The target, an SRPBCC family protein from Pediococcus argentinicus: MQKTLHFSKIINAPIDELFNRVADMKNYHEWLPNSNAFGGTKDIEPYPVQLGTKYLDYGPSGQRPGEVNFFVPNKKIGFNHSMDISQMGLNIKTDIQIDYTFEETNKGVKVSRTLIMTINSPISSYWGLPFVMGAFVKENFRLMGALKKFSEQ

The starting design, a 91-residue helical minibinder: DFYADVLQMRAAAKTEAGLRKAIRQAEAKMEQARQQLRRVRAAKARAEAADDEDADDRADELADEEEMLKMELSVFEDMREMFKAMLRKAQ

This is the structural model for those sequences.
């Protein structure tokens, strides 16, 4: 089963600044408010971030290994997480792909964030799905809102 | 509230009669989401056609609301299918 979230926002800031801010996960603490789920990112290798960079997201609910699997400067960056969601009422591994795209427009840079979650689980696991999807929506609003606010100062 | 609706369906889905009720509840929420989507999409089209600075922010907010409603619709569809599968096992 696959679920997709697609959000976009026009941000009035230079496209290279926006791309670099999203790509530089080491320094997210400079602009991104903390959340119950996000404590930071560590073990970033290689740095600076490039195609194939691996990292470890950590927070109160555990650690999630990740990899940068798309990297086109000022155009696209993709993050992939393979994770176990047994803590959220699901008892399976999932594949989560998060893609950012950046497009110049006459009103600013259109930043789009697409999350694709692939779940290989019995239908009985669907009880956890509303809470997982709700948490991802909340996380998108935190990330995209903070990016706009900080970049348009 | 979306989470309250989910929890109410979970509470109902413990018996065969409760599963039938949960299916009806999911279908009602799906129709409500479809109606809200139609309204949000119309409002977003009007905001996109407007020629003022506040319209761009309104269009962004409406696009966010549209995506949230699409997510809710998709989740209730999946829950309905889960309830149908559970009902088939109980019969």
């Amino acid at each position: 089963m696959q679920k997709t979230l697609h959000f976009s926002k026009i941000i009035n800031a230079p496209i290279d600044e926006l791309f670099n801010r999203v790509a530089d996960m080491k320094n997210y603490h400079e602009w991104l408010p903390n959340s119950n789920a996000f404590g930071g990112t560590k073990d970033i290798e290689p740095y600076p971030v490039q195609l194939g960079t691996k990292y470890l997201d950590y927070g109160p609910s555990g650690q999630r290994p990740g990899e940068v699997n798309f990297f086109v400067p000022n155009k696209k960056i993709g993050f992939n997480h393979s994770m176990d969601i047994s803590q959220m009422g699901l008892n399976i591994k999932t594949d989560i792909q998060i893609d950012y795209t950046f497009e110049e427009t006459n009103k600013g840079v259109k930043v789009s964030r697409t999350l694709i979650m692939t779940i290989n689980s019995p239908i009985s696991s669907y009880w956890g799905l509303p809470f997982v999807m709700g948490a991802f929506v909340k996380e998108n609003f935190r990330l995209m809102g903070a990016l706009k606010k900080f970049s348009e100062q | 509230d979306f989470y309250a609706d989910v929890l109410q369906m979970r509470a109902a889905a413990k018996t065969e009669a409760g599963l039938r009720k949960a299916i009806r509840q999911a279908e009602a929420k799906m129709e409500q989401a479809r109606q809200q989507l139609r309204r949000v999409r119309a409002a977003k089209a009007r905001a996109e056609a407007a020629d003022d600075e506040d319209a761009d922010d309104r269009a962004d907010e409406l696009a966010d609301e549209e995506e949230m409603l699409k997510m809710e619709l998709s989740v209730f569809e999946d829950m309905r299918e889960m309830f149908k599968a559970m009902l088939r096992k109980a019969q």

The binder's third helix lay along a target strand around Lys3 and His6 and against a largely hydrophobic helical surface running from Ile123 to Phe141. Its first helix covered target Trp127, Pro130 and Phe131. All structures and outcomes here were computed by structure prediction, not measured in an assay.

## Variant 1

Binder Asp60, which grazed target Lys9 and Ile10, became Trp. Glu67, which lay against target Leu5 to Phe7 and hydrogen-bonded to the His6 backbone, became Tyr. Computationally, this variant bound far less well than the starting design. Both rings reached target Phe141 and the hydrogen bond survived, but binder Asp56 lost its salt bridge to target Lys107. The added bulk may have unsettled the helix.

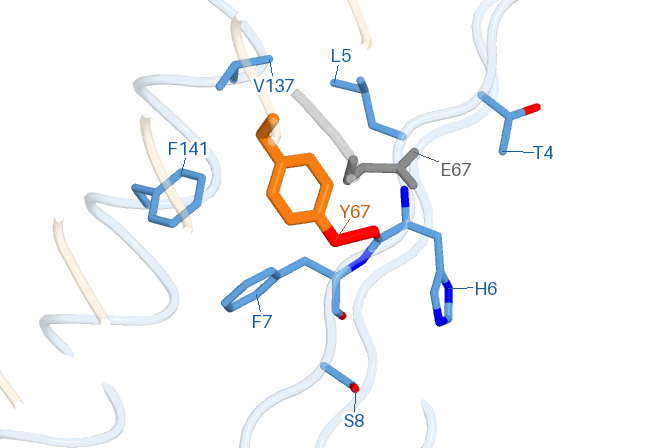
Glu67 to Tyr beside target His6, Phe7 and Phe141, with the old side chain gray, the new one orange and target residues blue. Each close-up shows one of several predicted models, with close polar atoms joined by dashes; the text goes by what most predictions agree on, which may be fewer bonds.

## Variant 2

Binder Arg10, resting on target Trp127, became Lys, and Asp78, salt-bridged to target Lys3, became Gln. With these mutations, the modelled binder appeared to bind much less tightly. Lys10 still met the tryptophan, but neutral Gln78 gave up the salt bridge and a contact with target Tyr126, plausibly the costlier change.

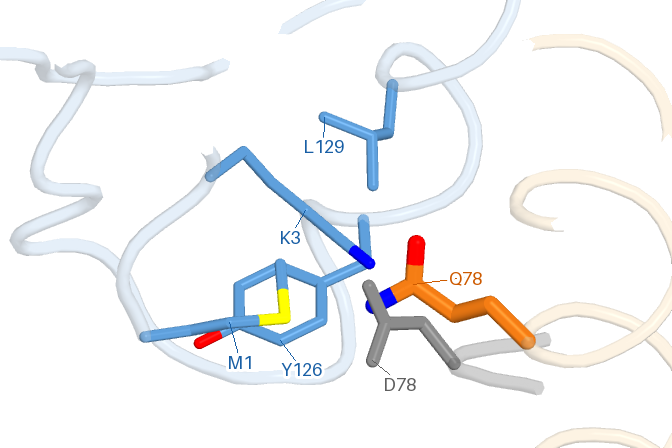
Asp78 to Gln among target Met1, Lys3, Tyr126 and Leu129.

## Variant 3

Binder Tyr3, against target Phe131, became Met, and Phe83, against target Trp127, became Ile. The pair produced looser predicted binding. Both replacements kept their partners, and Met3 added target Pro130, but aliphatic chains may have matched these aromatic surfaces less well than rings.

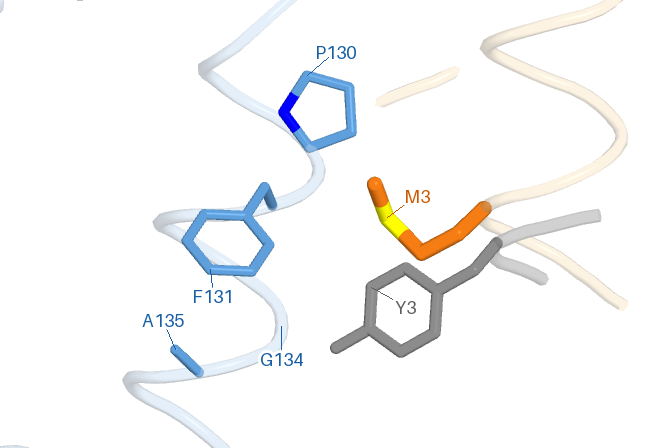
Tyr3 to Met near target Pro130 and Phe131.

## Variant 4

Binder Arg10, on target Trp127, and Ser74, hydrogen-bonded to target Lys3, both became Ala. The predicted consequence was greatly weakened binding. Ala74 had no hydroxyl for that bond, and binder positions 10, 13 and 79 all left Trp127. Either loss could have contributed.

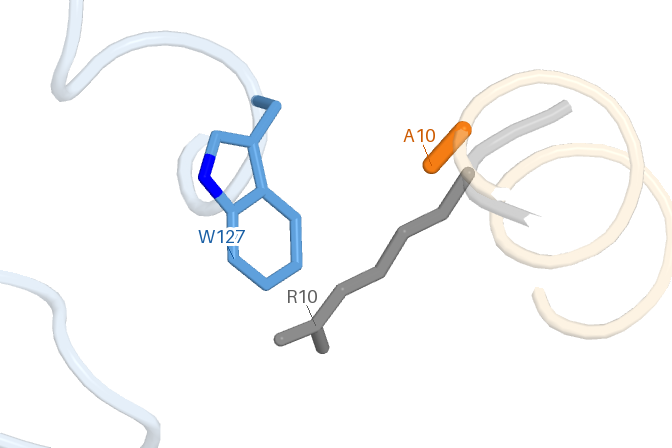
Arg10 to Ala near target Trp127.

## Variant 5

Binder Phe2, on target Pro130, became Leu, and Met79, on target Trp127, became Gln. The complex was expected to form far less readily. The binder shifted, with both new residues meeting target Phe131 while binder Tyr3 and Leu7 left it. A lost ring and a polar amide on this greasy patch may have disturbed the fit.

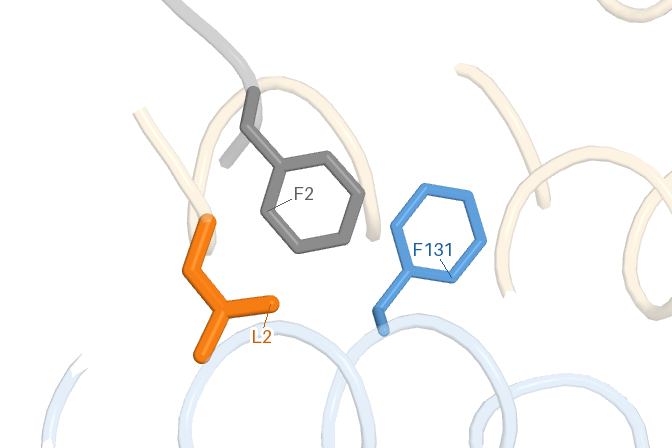
Phe2 to Leu near target Phe131, with the old binder laid onto the new pose.

## Variant 6

Binder Asp56, salt-bridged to target Lys107, became Ile. Met82, touching target Ile123, Ser124, Tyr126 and Trp127, became Leu. Computationally, this variant compared favorably with the starting design, and both mutations were carried forward.

Ile56 nestled against target Ile10 and Lys107, while Leu82 kept Ile123 and Trp127. Binder Glu48 and Ala50 gained backbone hydrogen bonds to Lys107, and binder Asp57 paired with target Lys148. Trading an exposed salt bridge for nonpolar contact may have seated this end more closely, although neither mutation was tried alone.

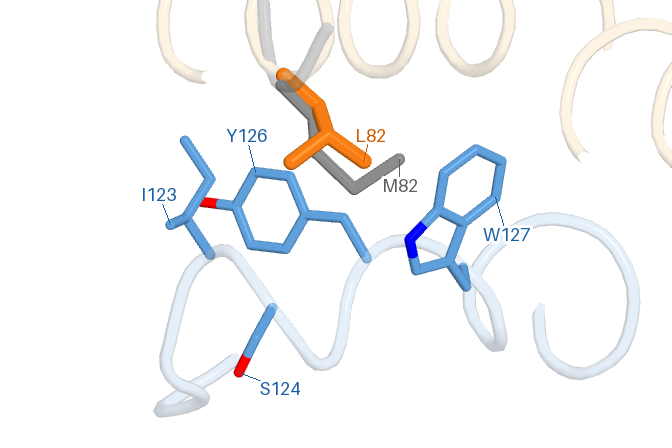
Met82 to Leu among target Ile123, Ser124, Tyr126 and Trp127.

## Variant 7

Binder Ala13, on target Trp127, became Arg. Asp64, now salt-bridged to target Lys9 and touching Phe141, became Met. The modelled binder appeared to bind far less tightly than the best design so far. Arg13 found no stable partner, and Met64 exchanged the salt bridge for contact with target Lys138. The binder moved and lost its new bonds to Lys107, suggesting that the charge pair had helped to position it.

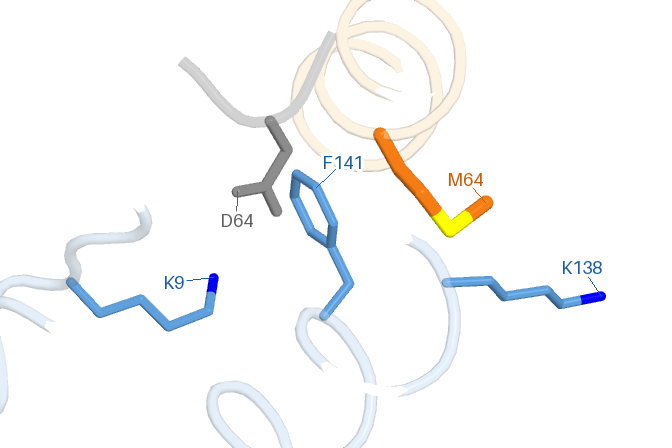
Asp64 to Met near target Lys9, Lys138 and Phe141.

## Variant 8

Binder Asp60, by then bonded to the target Ile10 backbone and paired with Lys148, became Trp. Asp64, the partner of target Lys9, became Tyr. These mutations produced much looser predicted binding. Trp60 spread across target Phe7, Phe141 and Met144, but those polar links disappeared, as did the bonds to Lys107. Broader contact apparently could not replace them.

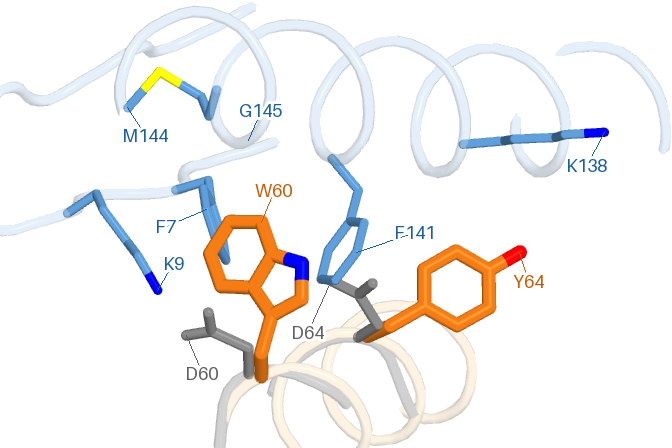
Asp60 to Trp and Asp64 to Tyr near target Phe7, Lys9, Phe141 and Met144, with the old binder laid onto the new pose.

## Variant 9

Binder Phe2, on target Pro130, became His, and Arg10, on target Trp127, became Glu. The computed consequence was sharply weakened binding. Glu10 still touched Trp127, but binder Leu82 and Met86 left it, and His2 made no lasting contact. The more polar histidine was probably a poor cover for proline.

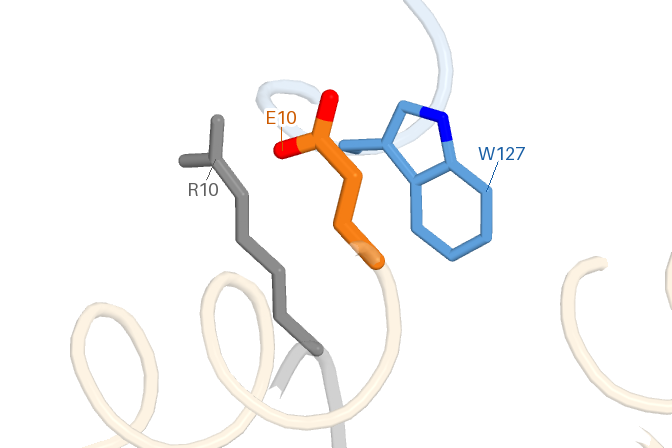
Arg10 to Glu beside target Trp127.

## Variant 10

Binder Glu48, with its backbone bond to target Lys107, became Ile, and Leu82, on target Ile123 and Trp127, became Tyr. The complex was predicted to form less readily. The backbone bond persisted and Tyr82 added target Tyr126, but binder Ala13 and Met86 lost Trp127, perhaps crowded out by the ring.

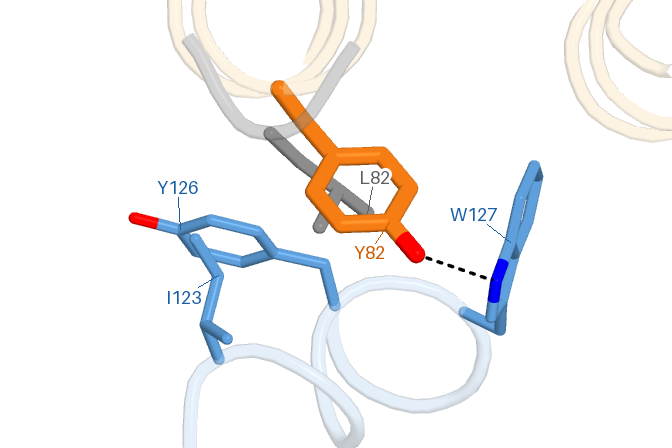
Leu82 to Tyr among target Ile123, Tyr126 and Trp127.

## Variant 11

Binder Ala50, also backbone-bonded to target Lys107, became Gly, and Leu82, on target Ile123 and Trp127, became Ile. Computationally, this variant bound comparably to the best design so far, and was not kept. Gly50 retained the bond, which needed no side chain. Ile82 switched to target Tyr126, suggesting some latitude for aliphatic residues there.

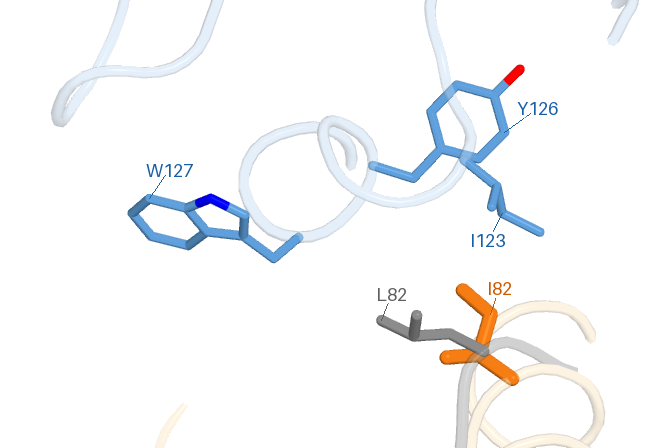
Leu82 to Ile near target Ile123, Tyr126 and Trp127.

## Variant 12

Binder Glu48, beside target Lys107, became Trp, and Glu67, bonded to the target His6 backbone, became Arg. The modelled binder appeared to bind less tightly. Trp48 kept its backbone bond and reached target Ile10, while Arg67 bonded to the target Thr4 backbone instead. Reversing the charge beside a lysine-bearing strand may have outweighed the added contact.

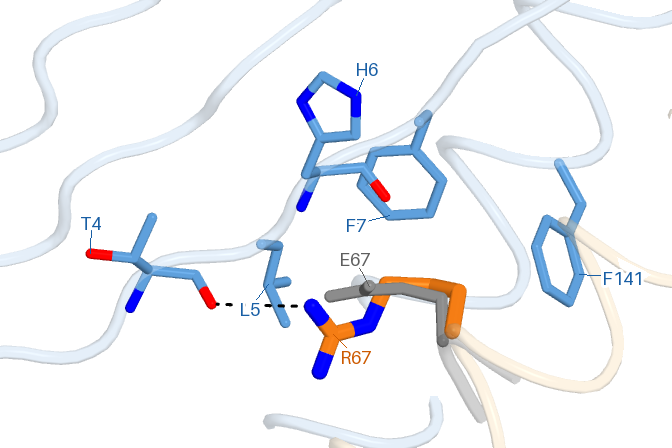
Glu67 to Arg along target Thr4 to Phe7 and near Phe141.

## Variant 13

Binder Ile56, against target Ile10 and Lys107, became Glu, and Asp78, paired with target Lys3, became Ile. Together they produced far looser predicted binding. Glu56 abandoned both neighbors for a salt bridge with target Lys148, which brought it near the like-charged target Glu152. Ile78 touched Lys3 but could not balance its charge. Both sites plausibly suffered.

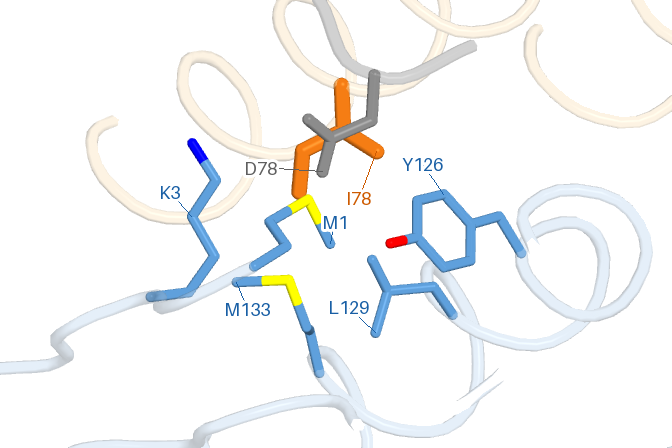
Asp78 to Ile among target Met1, Lys3, Tyr126 and Leu129.

## Variant 14

Binder Arg10, on target Trp127, became Ile. Asp60, engaging target Lys9, Ile10 and Lys148, became Asn. The predicted consequence was strengthened binding, and both mutations were carried forward.

Asn60 preserved the hydrogen bond to the target Ile10 backbone without the Lys148 salt bridge. The binder's new Ile10 only brushed target Trp127 and Phe131, and binder Met79 gained target Pro130. The contacts did not readily explain the gain, but neither original charge was evidently essential.

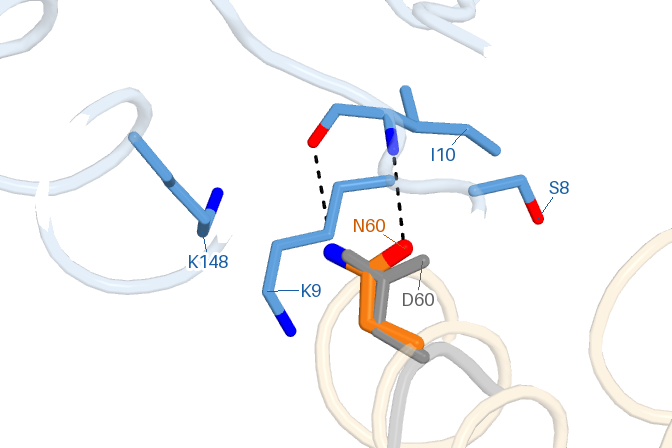
Asp60 to Asn beside target Ser8, Lys9, Ile10 and Lys148.

## Variant 15

Binder Val75, on target Pro130 and Met133, became Ile, and Asp78, paired with target Lys3, became Glu. The complex was expected to form much less readily. Glu78 kept the salt bridge but lost target Tyr126 and Leu129, while Ile75 reached Leu129. Charge alone was therefore not enough, and the extra carbon at either position may have spoiled a close fit.

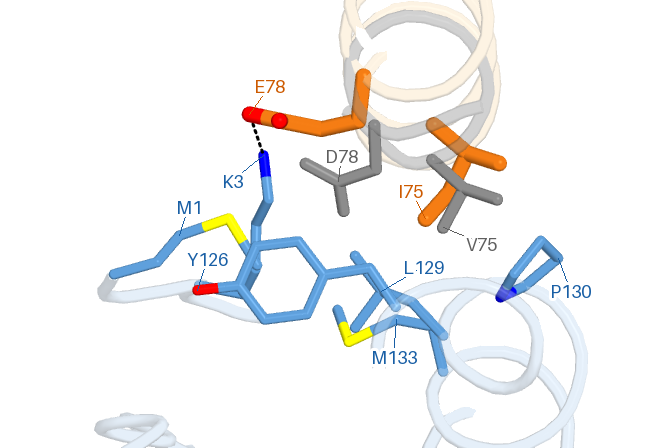
Val75 to Ile and Asp78 to Glu near target Lys3, Leu129, Pro130 and Met133.

## Variant 16

Binder Asp57, grazing target Lys148, became Asn, and Glu81, grazing target Ile123 and Tyr126, became Tyr. Computationally, this variant bound about as well as the best design so far, and was not kept. Asn57 remained marginal. Tyr81 settled against both target residues, but this contact at the rim apparently added little.

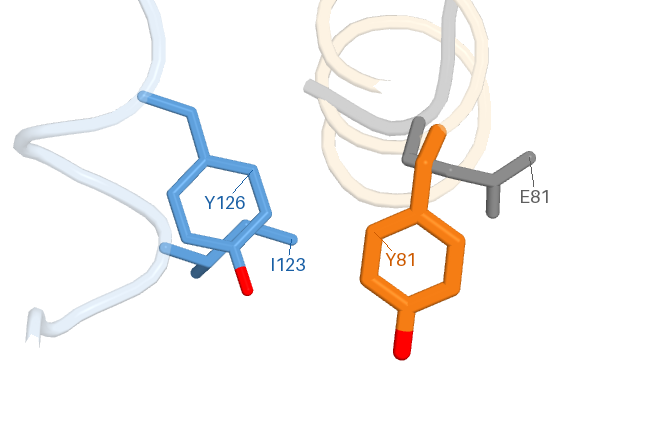
Glu81 to Tyr beside target Ile123 and Tyr126.

## The resulting interface

The best design overall was variant 14, which carried Arg10 to Ile, Asp56 to Ile, Asp60 to Asn and Met82 to Leu. It had a confidently modelled interface and was predicted to bind far better than the starting design.

Its sequence: DFYADVLQMIAAAKTEAGLRKAIRQAEAKMEQARQQLRRVRAAKARAEAADDEDAIDRANELADEEEMLKMELSVFEDMRELFKAMLRKAQ

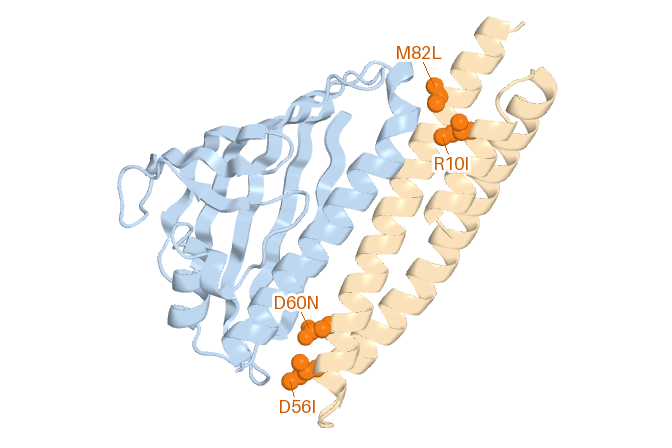
The final complex, with the target pale blue, the binder pale orange and the mutated side chains as orange spheres.

Because mutations came in pairs, preferences at single positions remained inferences. On the target's helical surface, the predictions favored hydrophobic cover: binder Phe2, Tyr3, Val6 and Leu7 over Pro130 and Phe131, binder Met68, Met71 and Val75 from Pro130 to Phe141, and binder Met79 and an aliphatic residue at 82 around Trp127.

Along the target strand, they favored compact polar partners: binder Ser74 and Asp78 for Lys3, Glu67 for the His6 backbone, Asp64 for Lys9 and Asn60 for the Ile10 backbone. Beside target Lys107, they favored nonpolar binder Ile56 and backbone bonds from positions 48 and 50. They disfavored bulky rings at binder positions 60, 64 and 67, more polar residues at 2 and 79, and every replacement tried for Asp78, even where the new side chain touched more of the target.